# Tuning a helical minibinder against a RelE/StbE family toxin

The starting design was a 92-residue minibinder that laid two helices against its target, an addiction module toxin of the RelE/StbE family from Bacillaceae.

Target sequence: MVELRWSLLAAEDLENICLYIEKDSGRYARIIAQEIVGMVDSIPAFPYSGRMVPKYNSEFIREKIIKSYRVIYRIHEEYIEVVRILHQSKQLKDNLEE

Starting binder sequence: QQQQQQQQQQTIEEAEKLLTQLQKFEPFEKALMSLLQQLKKRLKEMVQSGGSEEEIEEAEERIKKFQKMYERSKKEHKKLFKLFFQLIEQQQ

On the binder's first helix, Phe25 and Phe28 rested against a target helix, between its Arg30 and Val37. Farther along, binder Leu35, Gln38 and Arg42 met the target strand around Trp6. The second binder helix covered another target helix, setting Phe66 against target Ala11 and Leu14 and pairing basic side chains with target Glu15 and Glu22.

All structures and effects described here came from a structural model and remain unverified predictions. Each candidate was built from, and compared with, the parent, meaning the best design up to that point. Residues belong to the binder unless marked as the target's.

## Along the target strand

The first candidate carried Arg42His. The arginine had hydrogen-bonded to the backbone of target Trp6 and lain against target Ser7 and Leu8. The substitution was predicted to stabilize the complex, and this candidate became the parent. His42 kept only the contact with target Leu8, so the contacts alone did not explain the gain.

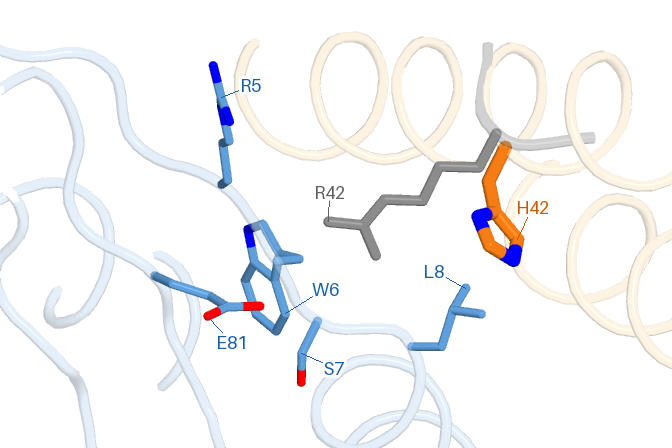
Arg42His near target Trp6, Ser7 and Leu8, with the old side chain in gray, the new one in orange and target residues in blue. Here and below, any dashes link polar atoms that lie close in one sampled model; the text goes by what most predictions agree on, which may be fewer bonds.

Gln38Thr and Arg72Lys came together. Gln38 had hydrogen-bonded to the target backbone at Leu4 and Trp6, while Arg72 had formed a salt bridge with target Glu22. The predicted effect was strongly negative. Thr38 merely leaned on target Trp6, and Lys72 found no lasting partner. Both shorter side chains may have lacked the reach, though their shares of the loss could not be separated here.

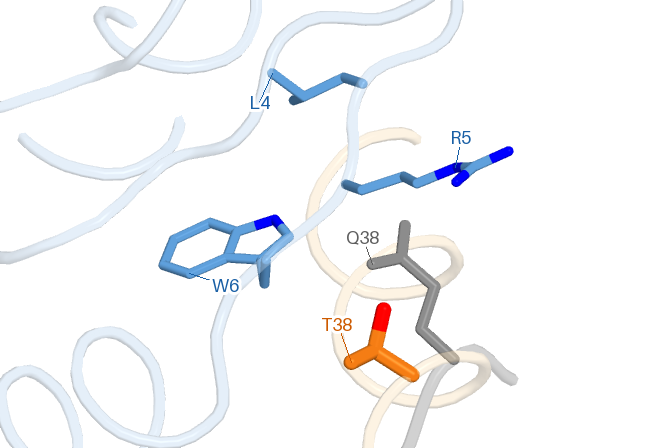
Gln38Thr beside target Leu4, Arg5 and Trp6.

The next candidate combined Pro27Glu with Leu35Ala. The proline had only grazed target Asp41, whereas the leucine had sat against target Trp6. The pair was expected to hurt badly, and the binder could no longer be placed reliably. Alanine probably left the tryptophan poorly covered, although a new acid near target Asp41 could also have contributed.

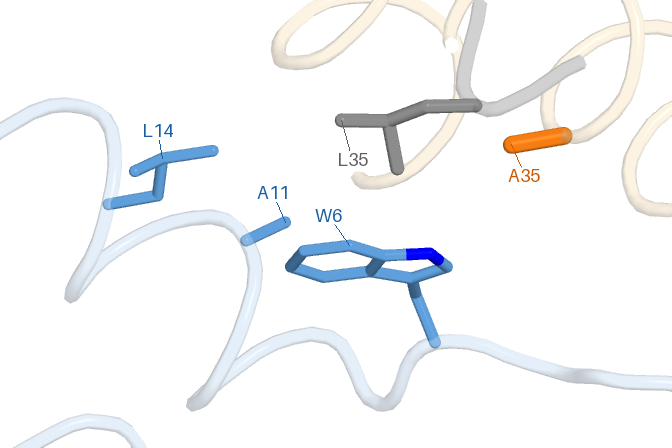
Leu35Ala with target Trp6, Ala11 and Leu14.

## The acidic helix and its surroundings

Phe25Met replaced a ring that lay on target Arg30, and the accompanying Arg62Lys replaced a side chain that touched target Ala11 and Glu12 and paired with target Glu15. Together they were predicted to destabilize the complex severely. No dependable arrangement emerged. Since hydrophobic character and positive charge were both conserved, side-chain shape probably mattered at one or both sites.

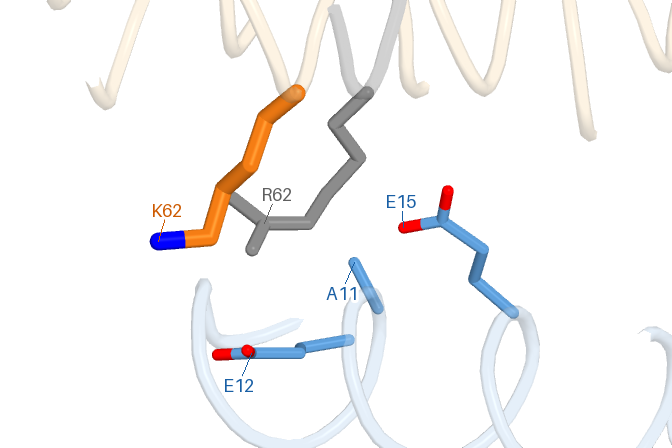
Arg62Lys near target Ala11, Glu12 and Glu15.

Leu39Arg was tried with Lys65Glu. Leu39 had brushed target Leu8 and Ala11, and Lys65 had made a salt bridge with target Glu15. The predicted effect was large and negative. Arg39 took up a bridge to target Glu15, but Glu65 settled on target Leu19, close to the like charge of target Glu22, and Phe66 lost target Leu14. Repulsion and disturbed packing plausibly outweighed the new contacts.

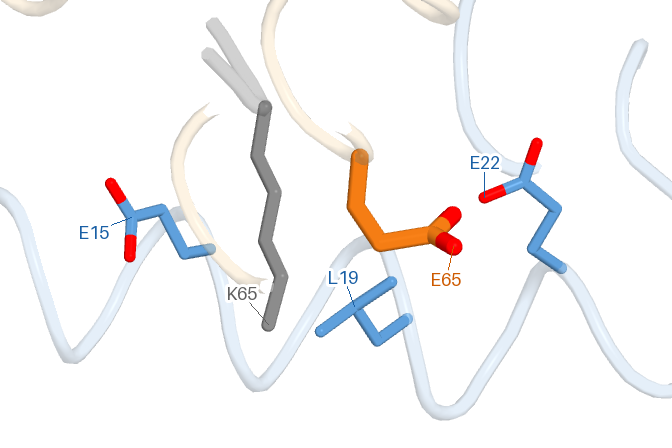
Lys65Glu among target Glu15, Leu19 and Glu22.

## Around target Trp6

Gln38Thr was then tested alone, again removing the glutamine that bonded to the target backbone at Leu4 and Trp6. It was expected to hurt greatly. Thr38 held no consistent contact, and this substitution evidently sufficed for a large loss without Arg72Lys. Glutamine's long, amide-tipped side chain likely reached backbone groups that a short, branched threonine could not.

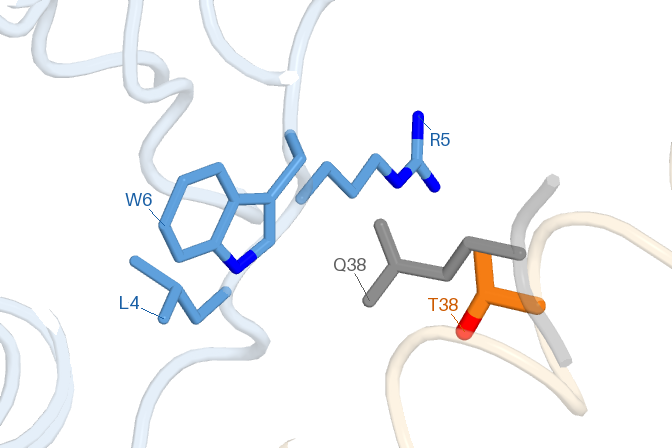
Gln38Thr opposite target Leu4, Arg5 and Trp6.

Leu35Lys and Arg72Ala changed the leucine on target Trp6 and the arginine paired with target Glu22. This candidate was predicted to destabilize the complex sharply, and its position on the target was uncertain. Burying a charge against a nonpolar patch is usually costly, and alanine cannot form a salt bridge, so either substitution could have been responsible.

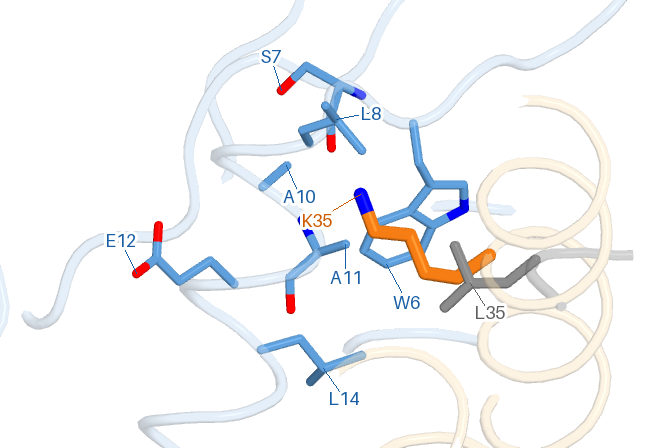
Leu35Lys, laid onto the parent's pose, near target Trp6, Ala11 and Leu14.

## Across the two target helices

Gln21Glu put an acid where glutamine had made only glancing contact with target Arg27. The predicted effect was neutral, and the parent was retained. Glu21 did form salt bridges with target Arg27 and Arg30. Exposed ion pairs often barely repay the cost of displacing water, which may be why these brought no clear benefit.

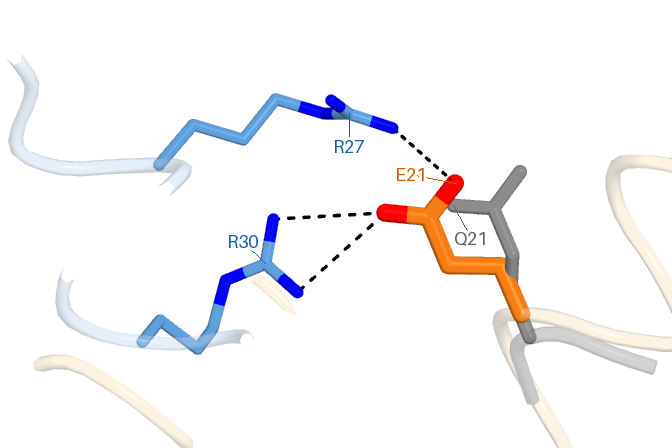
Gln21Glu with target Arg27 and Arg30.

Another candidate joined Phe28Leu to Arg62Glu. The ring had covered target Ala33, Gln34 and Val37, and the arginine had met target Ala11, Glu12 and Glu15. The combination was expected to hurt substantially, and it yielded no trustworthy pose. An acid facing two target glutamates was a likely liability, though the smaller side chain at 28 may also have cost packing.

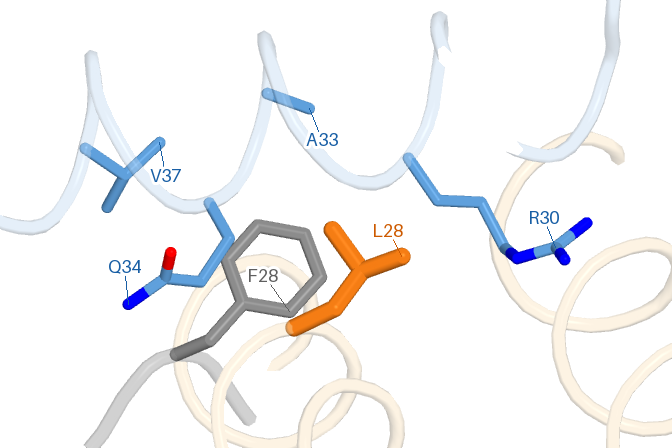
Phe28Leu beside target Ala33, Gln34 and Val37.

Phe25Met returned alongside Phe66Tyr. Phe25 had rested on target Arg30, and Phe66 on target Ala11, Leu14 and Glu15. A strongly negative effect was predicted, with the binder's placement left unresolved. Two poor candidates now shared Phe25Met, which cast suspicion on losing that ring without isolating it.

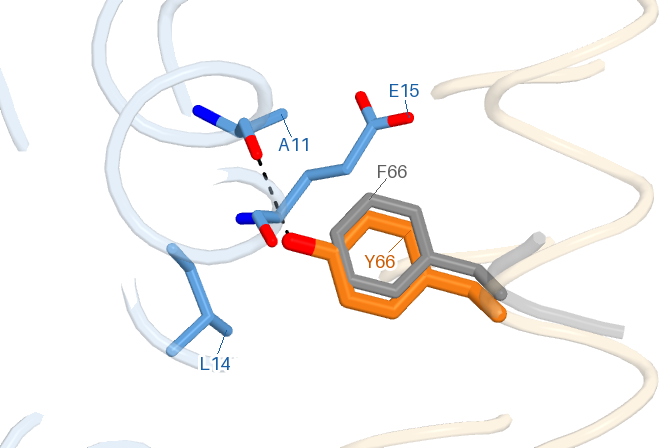
Phe66Tyr with target Ala11, Leu14 and Glu15.

Lys24Glu and Lys65Arg replaced two lysines, which had formed salt bridges with target Glu35 and Glu15, respectively. The pair was predicted to stabilize the complex, and both were carried forward. The binder shifted, with Glu24 lying against target Ile31 and pairing with target Arg27, while Arg65 kept the bridge to target Glu15. Gln21 settled on target Arg27, Phe28 traded target Gln34 and Val37 for target Arg30, and Gln38 lost its bond to the backbone of target Trp6. An acid probably suited this arginine-rich patch, but the gain could not be assigned to either substitution alone.

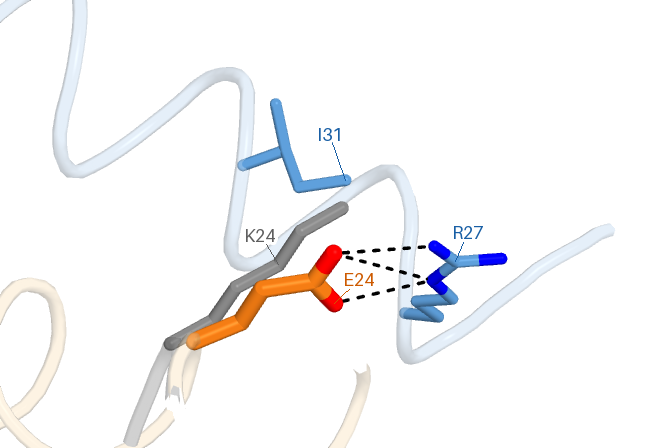
Lys24Glu near target Arg27 and Ile31, with the old binder laid onto the new pose.

## The rims of the interface

On this new parent, Gln21Glu was combined with His42Gln. Gln21 had lain against target Arg27, and His42 by now scarcely reached target Trp6. The substitutions were expected to help, and the candidate became the parent. Glu21 stayed on target Arg27 and added a salt bridge to target Arg30. Gln42 touched target Arg5 and hydrogen-bonded to the backbone of target Trp6, while Gln38 gained a bond to the backbone of target Leu4. Firmer attachment to the strand was a plausible cause. However, Gln21Glu had been neutral in a different pose, so it could have contributed here.

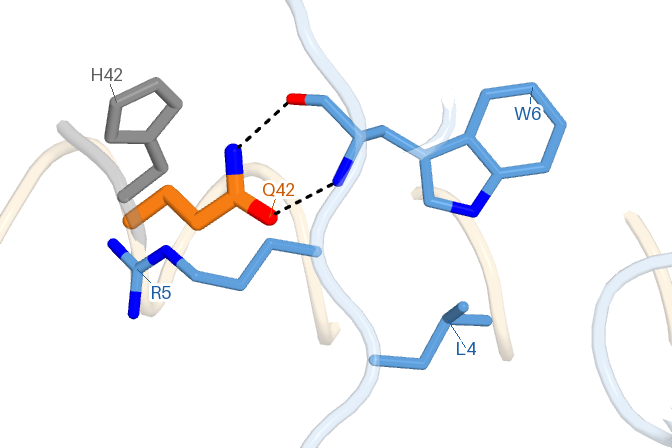
His42Gln alongside target Leu4, Arg5 and Trp6.

Glu21Lys and Arg65Leu altered the salt-bridge partners of target Arg30 and Glu15, respectively. Their predicted effect was heavily negative. The binder moved, Lys21 had no stable contact, and Leu65 lay on target Ala11, Glu12 and Glu15 with no charge to offer. Ala31 also came away from target Gln34 and Val37. Losing charge complementarity at both sites was the likely explanation.

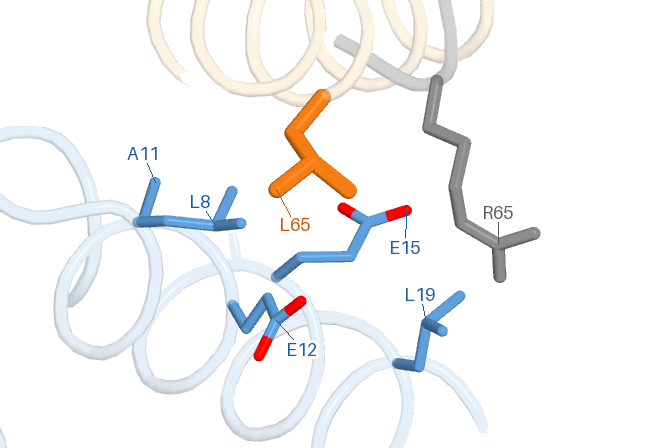
Arg65Leu near target Ala11, Glu12 and Glu15.

Glu21Arg was paired with Ala59Lys. The glutamate had engaged target Arg27 and Arg30, and the alanine had touched target Leu8. This candidate was predicted to destabilize the complex markedly. Lys59 still met target Leu8, but Arg21 kept no hold on the target, and Gln38 lost its bond to target Leu4. As with lysine at 21, repulsion from the target arginines seemed likely, although extra bulk at 59 could not be excluded.

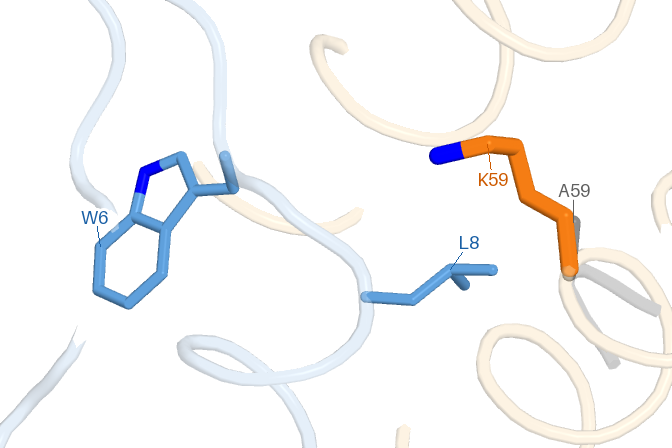
Ala59Lys with target Trp6 and Leu8.

## The hydrophobic center and its borders

Glu21Asp shortened the acid paired with target Arg30, while Leu35Tyr enlarged the side chain on target Trp6. The two were expected to hurt severely. No reliable pose remained to inspect. Tyrosine may have crowded a space that fitted leucine, and aspartate may have fallen short of its partner.

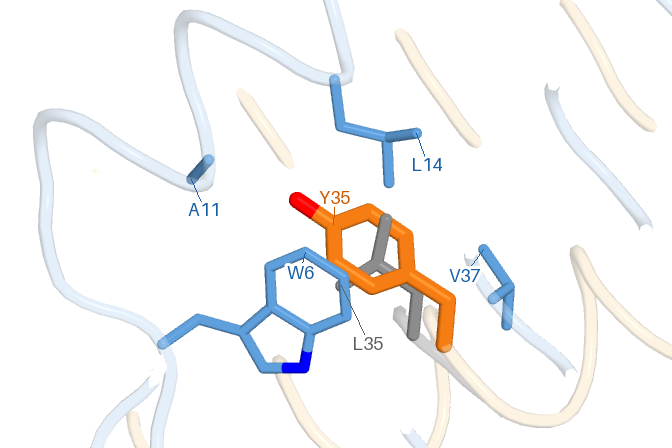
Leu35Tyr among target Trp6, Ala11, Leu14 and Val37.

Next came Lys41His with Phe66Tyr. Lys41 had formed a salt bridge with target Glu3, and Phe66 had covered target Ala11, Leu14 and Glu15. Predicted stability was essentially unchanged, so the parent stayed. His41 only skimmed target Glu3, while Tyr66 gave up target Leu14 but hydrogen-bonded to the target backbone at Ala11 and Glu15. The new bonds may have offset the lost contacts.

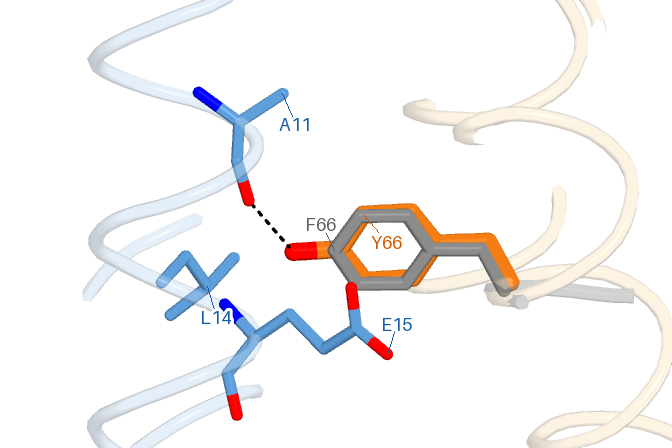
Phe66Tyr beside target Ala11, Leu14 and Glu15.

Leu35Tyr and Phe66Tyr were then combined, replacing the leucine on target Trp6 and the ring on target Ala11, Leu14 and Glu15. The predicted effect was very negative, and the binding arrangement became uncertain. Because Tyr66 had just been tolerated on the same parent, albeit alongside His41, Tyr35 was the likelier cause. That reading fitted every other candidate that had replaced Leu35.

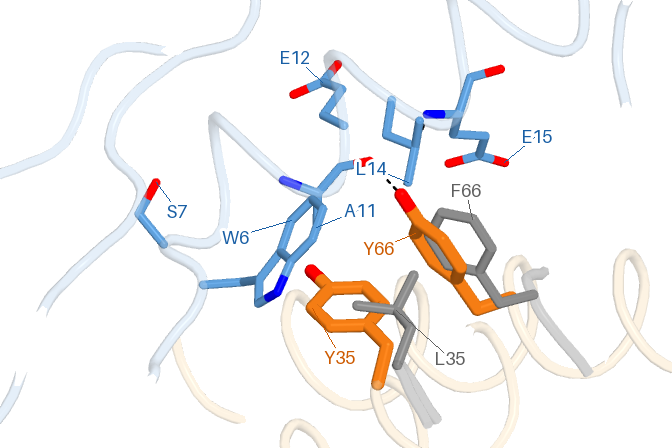
Phe66Tyr and Leu35Tyr around target Trp6, Ala11, Leu14 and Glu15.

Glu58Ala and Arg62Met removed two opposite charges. Glu58 had touched target Leu8 and sat near the like charge of target Glu12, while Arg62 had bridged to target Glu12 and Glu15. The pair was expected neither to help nor to hurt, and was not kept. Ala58 hardly reached target Leu8, Met62 lay across target Leu8, Ala11 and Glu12, and Arg65 picked up a bridge to target Glu12. Relieved repulsion, nonpolar packing and the replacement bridge probably compensated for the arginine.

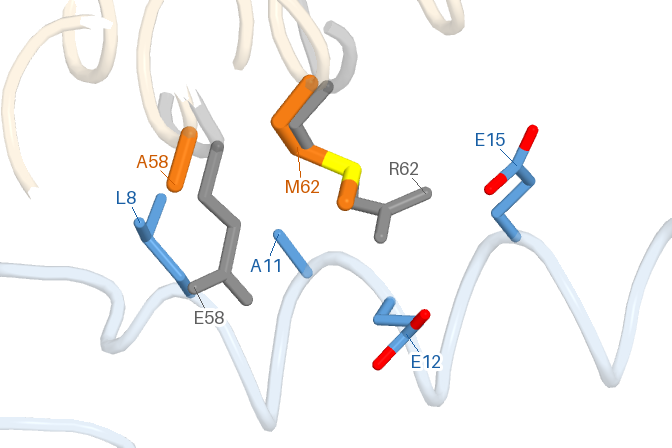
Arg62Met and Glu58Ala near target Leu8, Ala11, Glu12 and Glu15.

Phe28Tyr added a hydroxyl to the ring resting on target Arg30 and Ala33. The predicted effect was negligible, leaving the parent in place. Tyr28 touched the same residues, suggesting that the ring supplied the packing and the hydroxyl was simply accommodated.

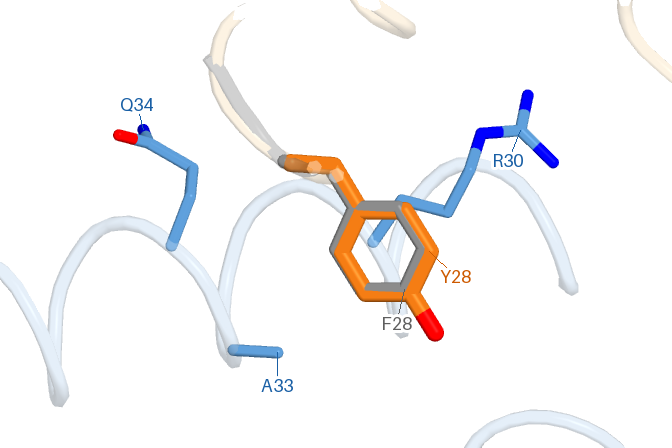
Phe28Tyr with target Arg30, Ala33 and Gln34.

## The whole interface

The best design overall was the parent established by Gln21Glu and His42Gln. It differed from the start by Gln21Glu, Lys24Glu, Arg42Gln and Lys65Arg, which together were predicted to stabilize the complex greatly, and its interface was modelled with confidence.

Final binder sequence: QQQQQQQQQQTIEEAEKLLTELQEFEPFEKALMSLLQQLKKQLKEMVQSGGSEEEIEEAEERIKRFQKMYERSKKEHKKLFKLFFQLIEQQQ

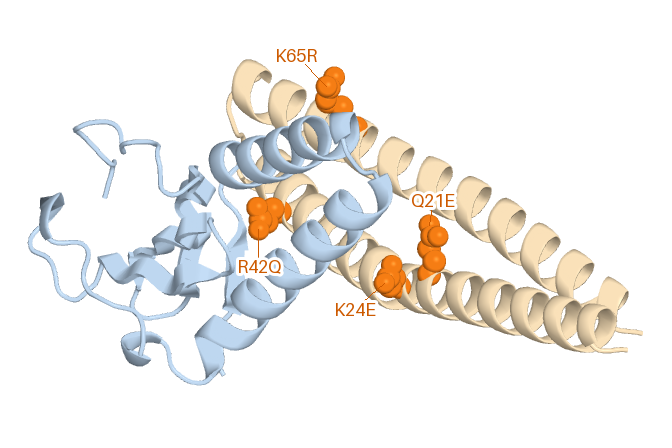
The final complex, with the target in pale blue, the binder in pale orange and the side chains that differ from the start as orange spheres.

The predictions favored a hydrophobic center, with Leu35 on target Trp6 and aromatic rings at 25, 28 and 66. Tyrosine was tolerated at 28 and, in one pairing, at 66. Every candidate that made position 35 smaller, charged or aromatic, or put methionine at 25, fared far worse, although each also carried a second substitution.

Along the target strand, the predictions favored glutamines able to reach the backbone. The evidence was clearest at 38, where threonine alone caused a large loss. Position 42 was more permissive, since histidine improved on arginine without a backbone bond.

Around this center, they favored matching the target's local charge: glutamates at 21 and 24 facing target Arg27 and Arg30, and arginines at 62, 65 and 72 facing target Glu12, Glu15 and Glu22. Methionine could stand in at 62 when Glu58 also became alanine. The paired substitutions argued against basic residues at 21, acids at 62 or 65, and leucine at 65. A new salt bridge did not by itself guarantee stronger predicted binding, so charges were best adjusted with the central packing and strand contacts kept in place.